# Designing a minibinder for a DUF2513 protein

The target is a DUF2513 domain-containing protein from Vibrio parahaemolyticus.

Target sequence: MKRNFDLMREMLFDIESTEEPECPSSSSWTGFKVSGFSVSSRQLIYHARLLVEKGLLDPESVKLDAQKSNGAPTVFYRYDALTNEGHEFLENIRDPEVWNKTKAGAREVGSFGFDLIKDLAKGFIKTEVKKRTGMDLS

Starting binder sequence: SVFGEGKKLFDDALKKKGVFTDDELEKLKKAVKELDISDDDKKNFEKFLKNIKNESPETKLILIKGFFFILIEKNEEKRKQ

In silico complex, binder last:
């Protein structure tokens, strides 16, 4: 199964946009919405595991649960599932212009990965700062 | 945390289409001064803010946020050593 970074970016946004419930409990779980994606339960599980393995999601705050209804989400998260690393990674790729430039750079290199995406996004910022101010950010 | 302080300021600026108040810019400068990074990096951030004052609000938000989080990463890398 190929990594879908557009999907994972949307999954991170879904979690970030989820507010703390007024009466939180250990059973306060939310399903991914992933607007604009038609994804299978296996695709959601696969990508949620990638985010957990990278340390972007807290493993205690992600639940894999099979539902008998077709089309229903089978991955759930708590409102606080993003780790500090998850928040920082999302900030690198939040802006659509930065994200589009990052993806174009990854296609040109012929590779996609979390560390490469982070480095390309920061590289874009460094390039734009140098163009406008002459300042090198090493 | 300095990351959390910065994120709040950038989220607030986004609601205002990238417009920063003078108070918000001072808070960013103070937050950068608290980082365990070189004095040159701290001075460069302040110089950068002056150099981009005539850029569009959208461009300023992207670049100020990007520069700030590059400095956060430098601070985190130094603390791990």
């Amino acid at each position: 199964m190929k990594r879908n970074f557009d999907l994972m970016r949307e999954m991170l946004f879904d979690i970030e946009s989820t507010e703390e419930p007024e009466c939180p409990s250990s059973s306060s779980w939310t399903g991914f919405k992933v607007s604009g994606f038609s994804v299978s339960s296996r695709q959601l599980i696969y990508h949620a595991r990638l985010l957990v393995e990278k340390g972007l999601l807290d493993p205690e705050s992600v639940k894999l649960d099979a539902q008998k209804s077709n089309g229903a989400p089978t991955v759930f998260y708590r409102y606080d599932a993003l780790t500090n690393e998850g928040h920082e990674f999302l900030e690198n790729i939040r802006d659509p212009e930065v994200w589009n430039k990052t993806k174009a750079g990854a296609r040109e290199v012929g590779s996609f990965g979390f560390d490469l995406i982070k480095d390309l996004a920061k590289g874009f910022i460094k390039t734009e700062v140098k163009k406008r101010t002459g300042m090198d950010l090493s | 945390s300095v990351f959390g302080e910065g994120k709040k300021l950038f989220d607030d600026a986004l609601k205002k289409k990238g417009v920063f108040t003078d108070d918000e810019l001072e808070k960013l400068k103070k937050a950068v001064k608290e980082l365990d990074i070189s004095d040159d990096d701290k001075k460069n951030f302040e110089k950068f803010l002056k150099n981009i004052k005539n850029e569009s609000p959208e461009t300023k938000l992207i670049l100020i946020k990007g520069f700030f989080f590059i400095l956060i990463e430098k601070n985190e890398e130094k603390r791990k050593q």

All structures and outcomes here are computed predictions, not laboratory measurements.

## Round 1: N51A/E76R

Problem: In the starting design, our first reference, Asn51 on binder helix 3 rests against target Thr133, and Glu76 on helix 4 lies near target Glu88. What happens with alanine at 51 and arginine at 76?

Solution: Computed binding goes up, and both mutations enter the reference. Ala51 still touches Thr133, while Arg76 forms a salt bridge with Glu88, though it sits near the positive target Lys118. Binder Lys47 loosens from target Met135, and binder Lys65 loses its bridge to target Glu91. Turning repulsion into attraction is a plausible benefit, but neither mutation is tested alone.

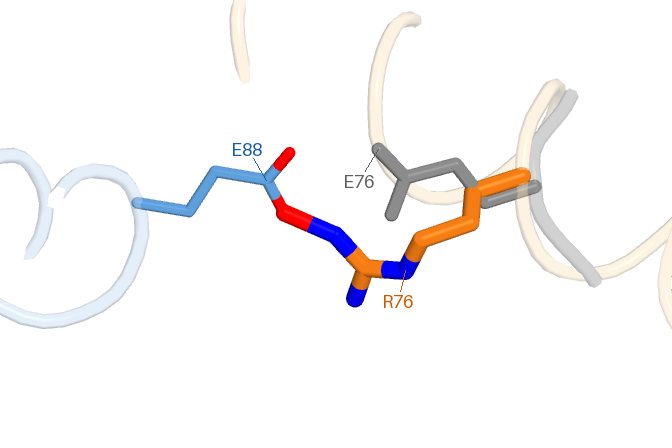
E76R beside target Glu88, with the old side chain gray, the new one orange and target residues blue. Throughout, dashed lines are the polar contacts of just the one model drawn; a bond that most other predictions lack is treated as absent in the text.

## Round 2: E73V

Problem: Glu73 on binder helix 4 forms salt bridges with target Lys118 and Lys122 and lies against the latter. How does valine fare here?

Solution: The predicted loss is large, and the reference stands. The binder can no longer be placed reliably on the target. Valine is short and uncharged, so it probably leaves both lysines without a partner.

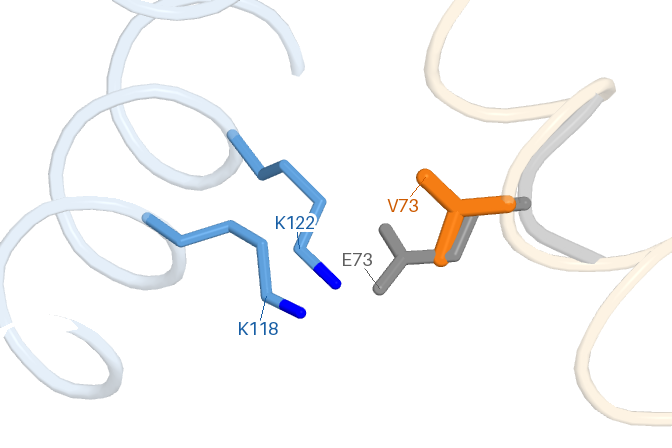
E73V with target Lys118 and Lys122.

## Round 3: F3V

Problem: Phe3 on binder helix 1 lies across target His87, Glu88 and Glu91. What does the smaller valine do?

Solution: Computed binding goes down, so Phe3 stays. Val3 makes no lasting target contact, and binder Lys7 stops resting against Glu91, although binder Lys65 regains its bridge there. Valine seems too short to reach the surface that the ring covers.

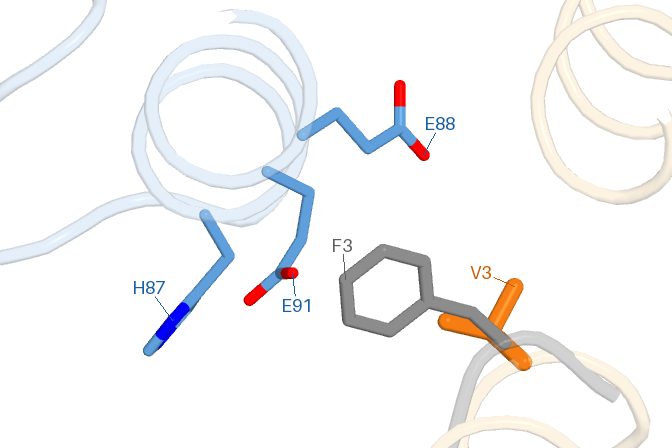
F3V with target His87, Glu88 and Glu91.

## Round 4: E55L/E73I

Problem: Glu55, in a binder loop, lies along target Arg132 and forms a salt bridge with it, while binder Glu73 pairs with target Lys118 and Lys122. What if both acids become hydrophobic?

Solution: A large predicted loss leaves the reference unchanged. No dependable binding arrangement emerges. Given round 2, losing the charge at 73 could be enough to explain this, so the effect of E55L remains unknown.

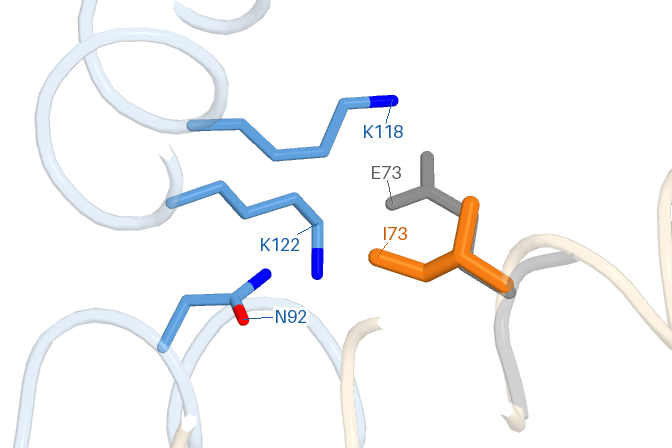
E73I laid onto the reference pose, with target Asn92, Lys118 and Lys122.

## Round 5: F69Y/I70S

Problem: On binder helix 4, Phe69 touches target Glu91, and Ile70 nestles among target Lys122, Ile125 and Lys126. What follows from tyrosine at 69 and serine at 70?

Solution: Computed binding falls sharply, and the pair is dropped. The binder's position becomes uncertain. Small, polar serine probably cannot replace isoleucine against Ile125 and the hydrocarbon stems of the lysines, though the tyrosine may also contribute.

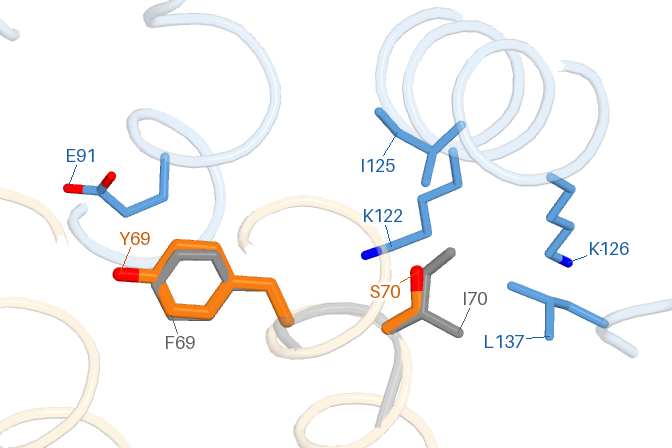
F69Y/I70S laid onto the reference pose, with target Glu91, Lys122, Ile125, Lys126 and Leu137.

## Round 6: F3K/A51V

Problem: Binder Phe3 covers target His87, Glu88 and Glu91, and binder Ala51 meets target Thr133. How do lysine at 3 and valine at 51 compare?

Solution: They bring a large predicted loss and are not kept. Lys3 forms a salt bridge with Glu88 but leaves His87 and Glu91, while Val51 still meets Thr133. Among other shifts, binder Glu73 loses its bridge to target Lys118. A charge pair may be a poor substitute for the broad ring, but the two mutations cannot be judged separately.

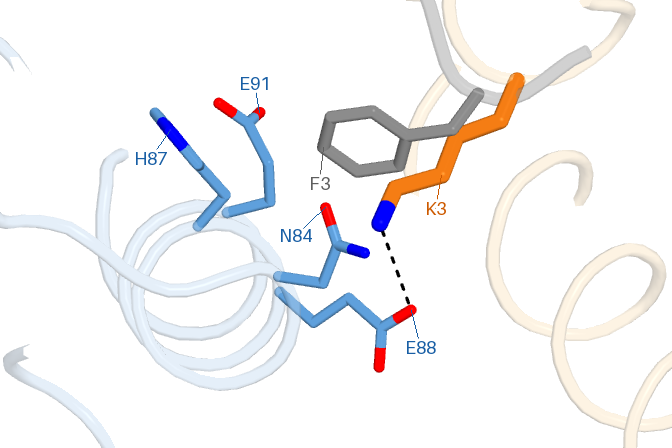
F3K with target Asn84, His87, Glu88 and Glu91.

## Round 7: F48E

Problem: Phe48 on binder helix 3 sits against target Val129 and Met135. What is the effect of glutamate?

Solution: Computed binding goes far down, and Phe48 is retained. The prediction offers no trustworthy placement of the binder. A likely reason is the cost of stripping water from a carboxylate beside nonpolar side chains that cannot balance its charge.

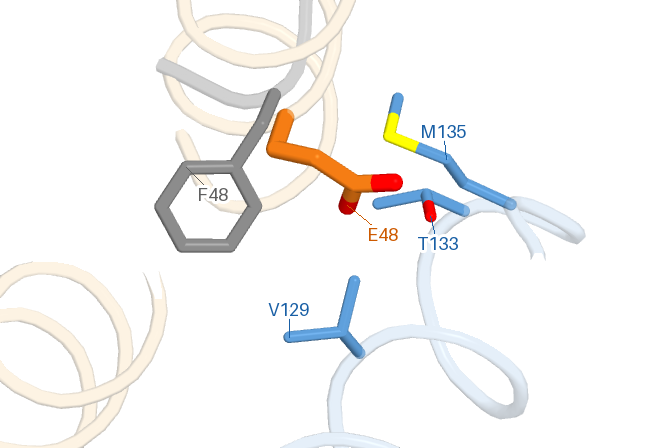
F48E laid onto the reference pose, with target Val129, Thr133 and Met135.

## Round 8: N44T

Problem: Asn44 on binder helix 3 touches target Met135. Does threonine, another small polar residue, change anything?

Solution: It gives a large predicted loss, so the reference holds. Thr44 touches target Thr133 as well as Met135, and binder Asp41 and Lys47 gain hydrogen bonds to target Ser138 and the Thr133 backbone, respectively. However, binder Lys7, Ala51 and Glu55 lose packing contacts. Threonine's branching near the backbone may disturb the helix, but the contacts do not clearly explain so large an effect.

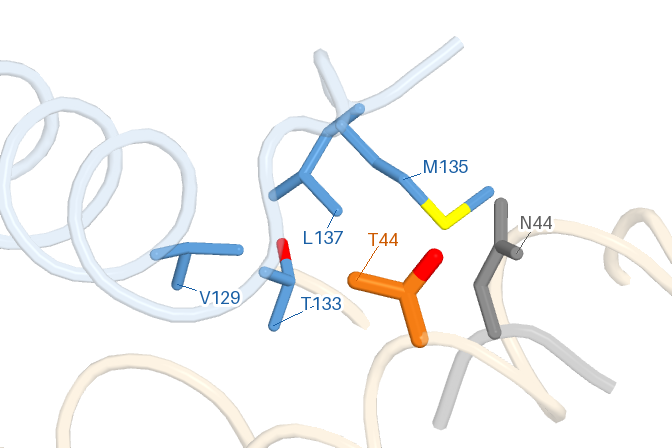
N44T with target Val129, Thr133, Met135 and Leu137.

## Round 9: F3L/I62V

Problem: Binder Phe3 spans target His87, Glu88 and Glu91, while Ile62 on binder helix 4 contacts target Asp95. What comes of two smaller hydrophobic residues, leucine and valine?

Solution: Computed binding drops steeply, and neither is adopted. Leu3 only grazes Glu88, whereas Val62 keeps its contact with Asp95. As with the other Phe3 replacements, binder Lys7 stops resting against Glu91. This again suggests that the ring matters, although I62V may share responsibility.

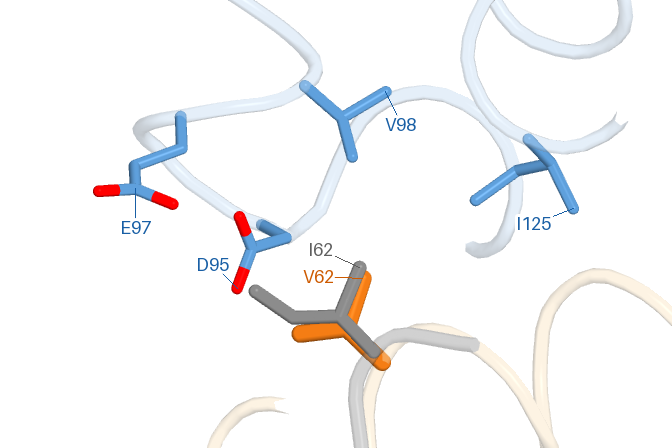
I62V with target Asp95, Glu97, Val98 and Ile125.

## Round 10: I70V

Problem: Binder Ile70 fits among target Lys122, Ile125 and Lys126. What happens when valine shortens it by one carbon?

Solution: The result is a large predicted loss, and Ile70 remains. Val70 merely brushes Lys126, and the bridge from binder Glu73 to target Lys118 disappears. The site appears to need isoleucine's full reach, which may also steady the neighbouring salt bridges.

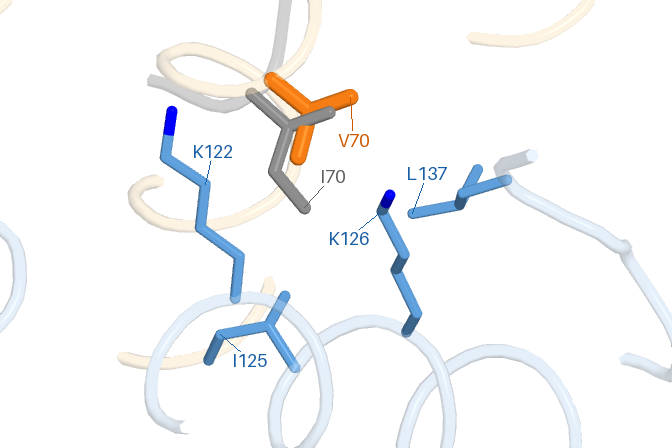
I70V with target Lys122, Ile125, Lys126 and Leu137.

## Round 11: N44Q

Problem: Binder Asn44 lies against target Met135. How does glutamine, with the same amide on a longer arm, perform?

Solution: Computed binding is about the same, and the reference keeps Asn44. Gln44 holds the Met135 contact and hydrogen-bonds to the backbone of target Asp136, while binder Lys74 bonds to target Ser138. Binder Lys7, Leu63 and Phe67 each lose some packing, which may cancel the benefit.

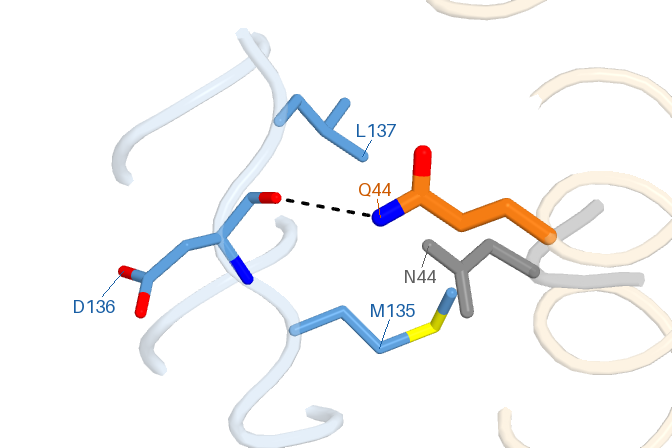
N44Q with target Met135, Asp136 and Leu137.

## Round 12: K65R

Problem: Lys65 on binder helix 4 sits near target Arg94, which is also positive. What does arginine do in its place?

Solution: This is a predicted gain, and K65R joins the reference. Arg65 now lies against Arg94 despite their shared charge. The flat guanidinium groups of two arginines can stack, so the added contact may outweigh the repulsion.

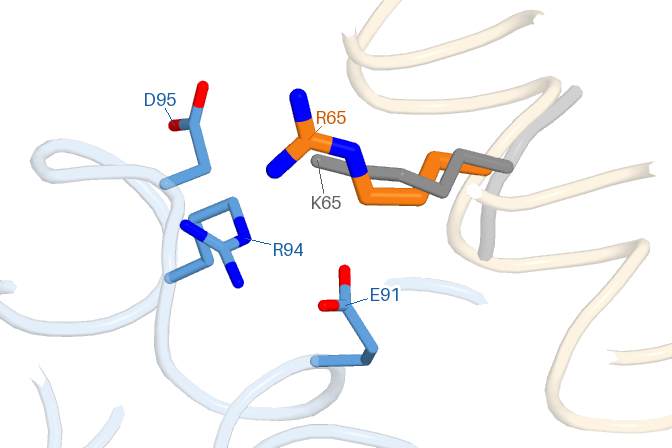
K65R with target Glu91, Arg94 and Asp95.

## Round 13: A51Y/I52L

Problem: On binder helix 3, Ala51 contacts target Thr133 and Ile52 just reaches it. How do tyrosine and leucine fare?

Solution: Computed binding goes down, and the pair is set aside. Tyr51 still meets Thr133, and Leu52 skims target Arg132. Binder Phe48 gains contact with Thr133, but binder Glu55 no longer lies along Arg132. The new shapes may disturb this stretch of the interface, though neither mutation is isolated.

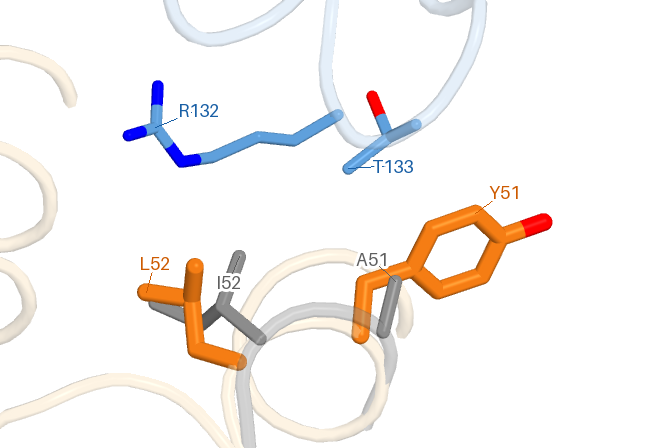
A51Y/I52L with target Arg132 and Thr133.

## Round 14: L63I/R65W

Problem: On binder helix 4, Leu63 rests against target Glu128 and Arg132, and Arg65 against target Arg94. What if they become isoleucine and tryptophan?

Solution: A large predicted loss follows, leaving the reference as it is. The complex has no reliable modelled arrangement. Isoleucine's different branching could spoil the fit at 63, tryptophan could be too bulky at 65, or both.

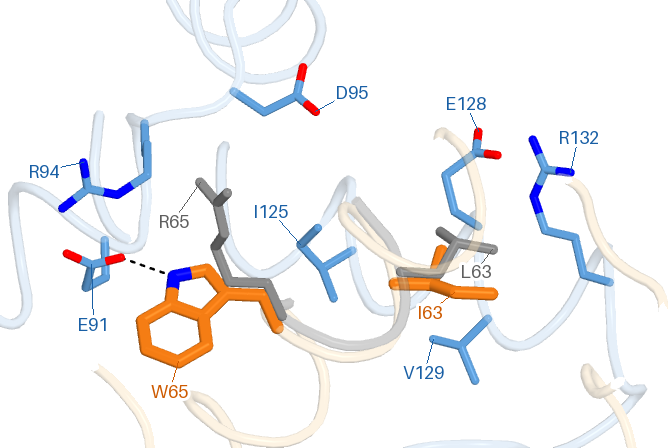
L63I/R65W with target Glu91, Arg94, Asp95, Ile125, Glu128, Val129 and Arg132.

## Round 15: L63A/K74M

Problem: Binder Leu63 contacts target Glu128 and Arg132, while Lys74, further along helix 4, lightly touches target Leu137 and Ser138. What do alanine and methionine bring?

Solution: Computed binding goes down sharply, and both are discarded. The binder's placement is unresolved. Alanine removes most of a side chain that contacts the target, making L63A the likelier cause, but K74M cannot be excluded.

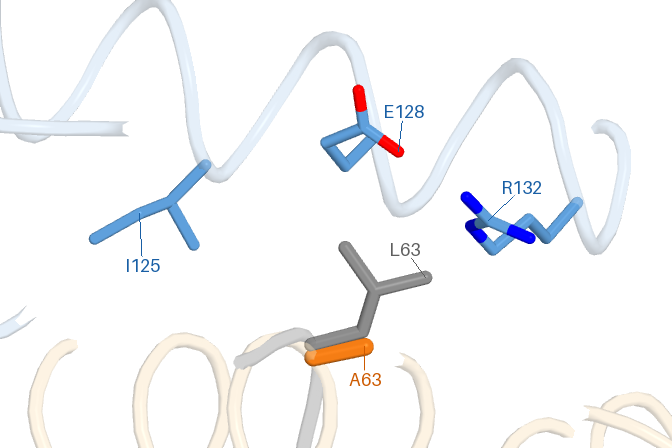
L63A with target Ile125, Glu128 and Arg132.

## Round 16: I52W

Problem: Binder Ile52 makes only glancing contact with target Thr133. What happens with the much larger tryptophan?

Solution: It is a predicted loss, so Ile52 stays. Trp52 finds no consistent target partner. Binder Phe48 gains contact with Thr133, but binder Ala51 loses it, and binder Ile62 parts from target Glu97. The extra bulk probably shifts other binder residues without adding useful surface.

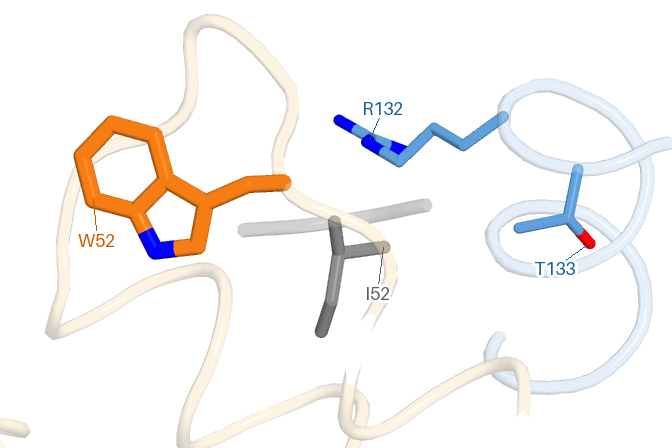
I52W with target Arg132 and Thr133.

## Round 17: K47R/E73K

Problem: Lys47 on binder helix 3 brushes target Met135, and binder Glu73 bridges target Lys118 and Lys122. What results from arginine at 47 and lysine at 73?

Solution: The predicted loss is large, and neither mutation is carried forward. Arg47 settles against Met135. Lys73 still touches Lys122, but the salt bridges are gone and its positive charge sits near Lys118. Charge reversal is the likely cause, consistent with the other replacements of Glu73.

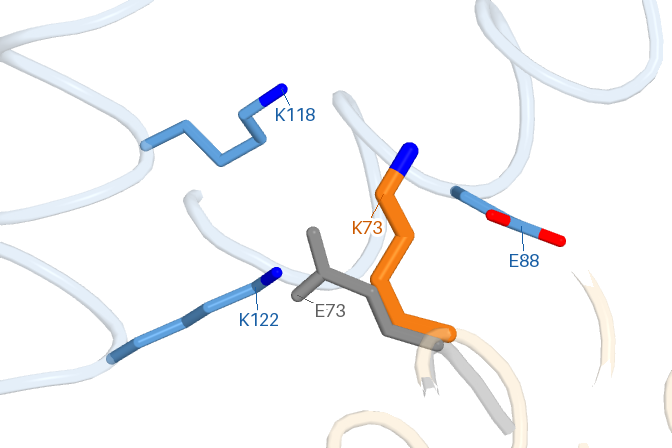
E73K with target Glu88, Lys118 and Lys122.

## Round 18: F67Y

Problem: Phe67 on binder helix 4 lies against target Val129, Met135 and Leu137. What does adding a hydroxyl to the ring do?

Solution: Computed binding is essentially unchanged, and the reference keeps Phe67. Tyr67 retains Val129 and Leu137 but loses Met135, while binder Thr59 replaces binder Leu63 against target Arg132. The ring apparently preserves enough packing for the hydroxyl to be tolerated.

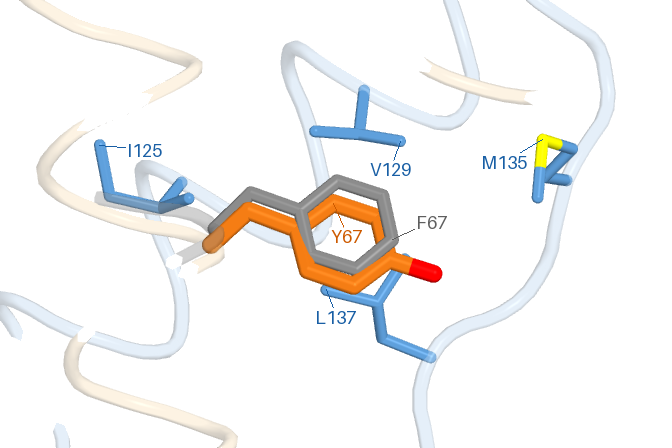
F67Y with target Ile125, Val129, Met135 and Leu137.

## The final design: N51A/K65R/E76R

The best design carries the mutations from rounds 1 and 12. It shows a large predicted gain over the start, and its interface is modelled with confidence.

Final binder sequence: SVFGEGKKLFDDALKKKGVFTDDELEKLKKAVKELDISDDDKKNFEKFLKAIKNESPETKLILIRGFFFILIEKNREKRKQ

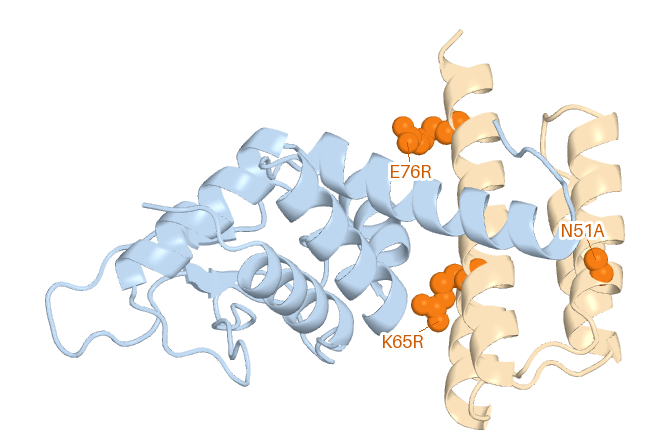
The whole final complex, with the target pale blue, the binder pale orange and the N51A/K65R/E76R side chains as orange spheres.

## What this target wants from a binder

The predictions favor well-fitted hydrophobic side chains. Binder Phe48 and an aromatic ring at 67 cover the target patch of Val129, Met135 and Leu137. Binder Ile70 fills the space among target Lys122, Ile125 and Lys126, and binder Phe3 spans target His87, Glu88 and Glu91. Binder Leu63 also seems worth keeping, although it is changed only in double mutations.

Among charged residues, they favor binder Glu73 facing target Lys118 and Lys122, and arginine over lysine at binder position 65, beside target Arg94. Binder Arg76, facing target Glu88, is favored in combination with Ala51.

They argue against removing the acid at binder position 73, charging position 48, shortening Ile70, replacing the ring at 3, and placing threonine at 44 or tryptophan at 52. Even a conservative substitution can bring a large predicted loss, and new hydrogen bonds give no computed advantage here when packing is lost alongside them.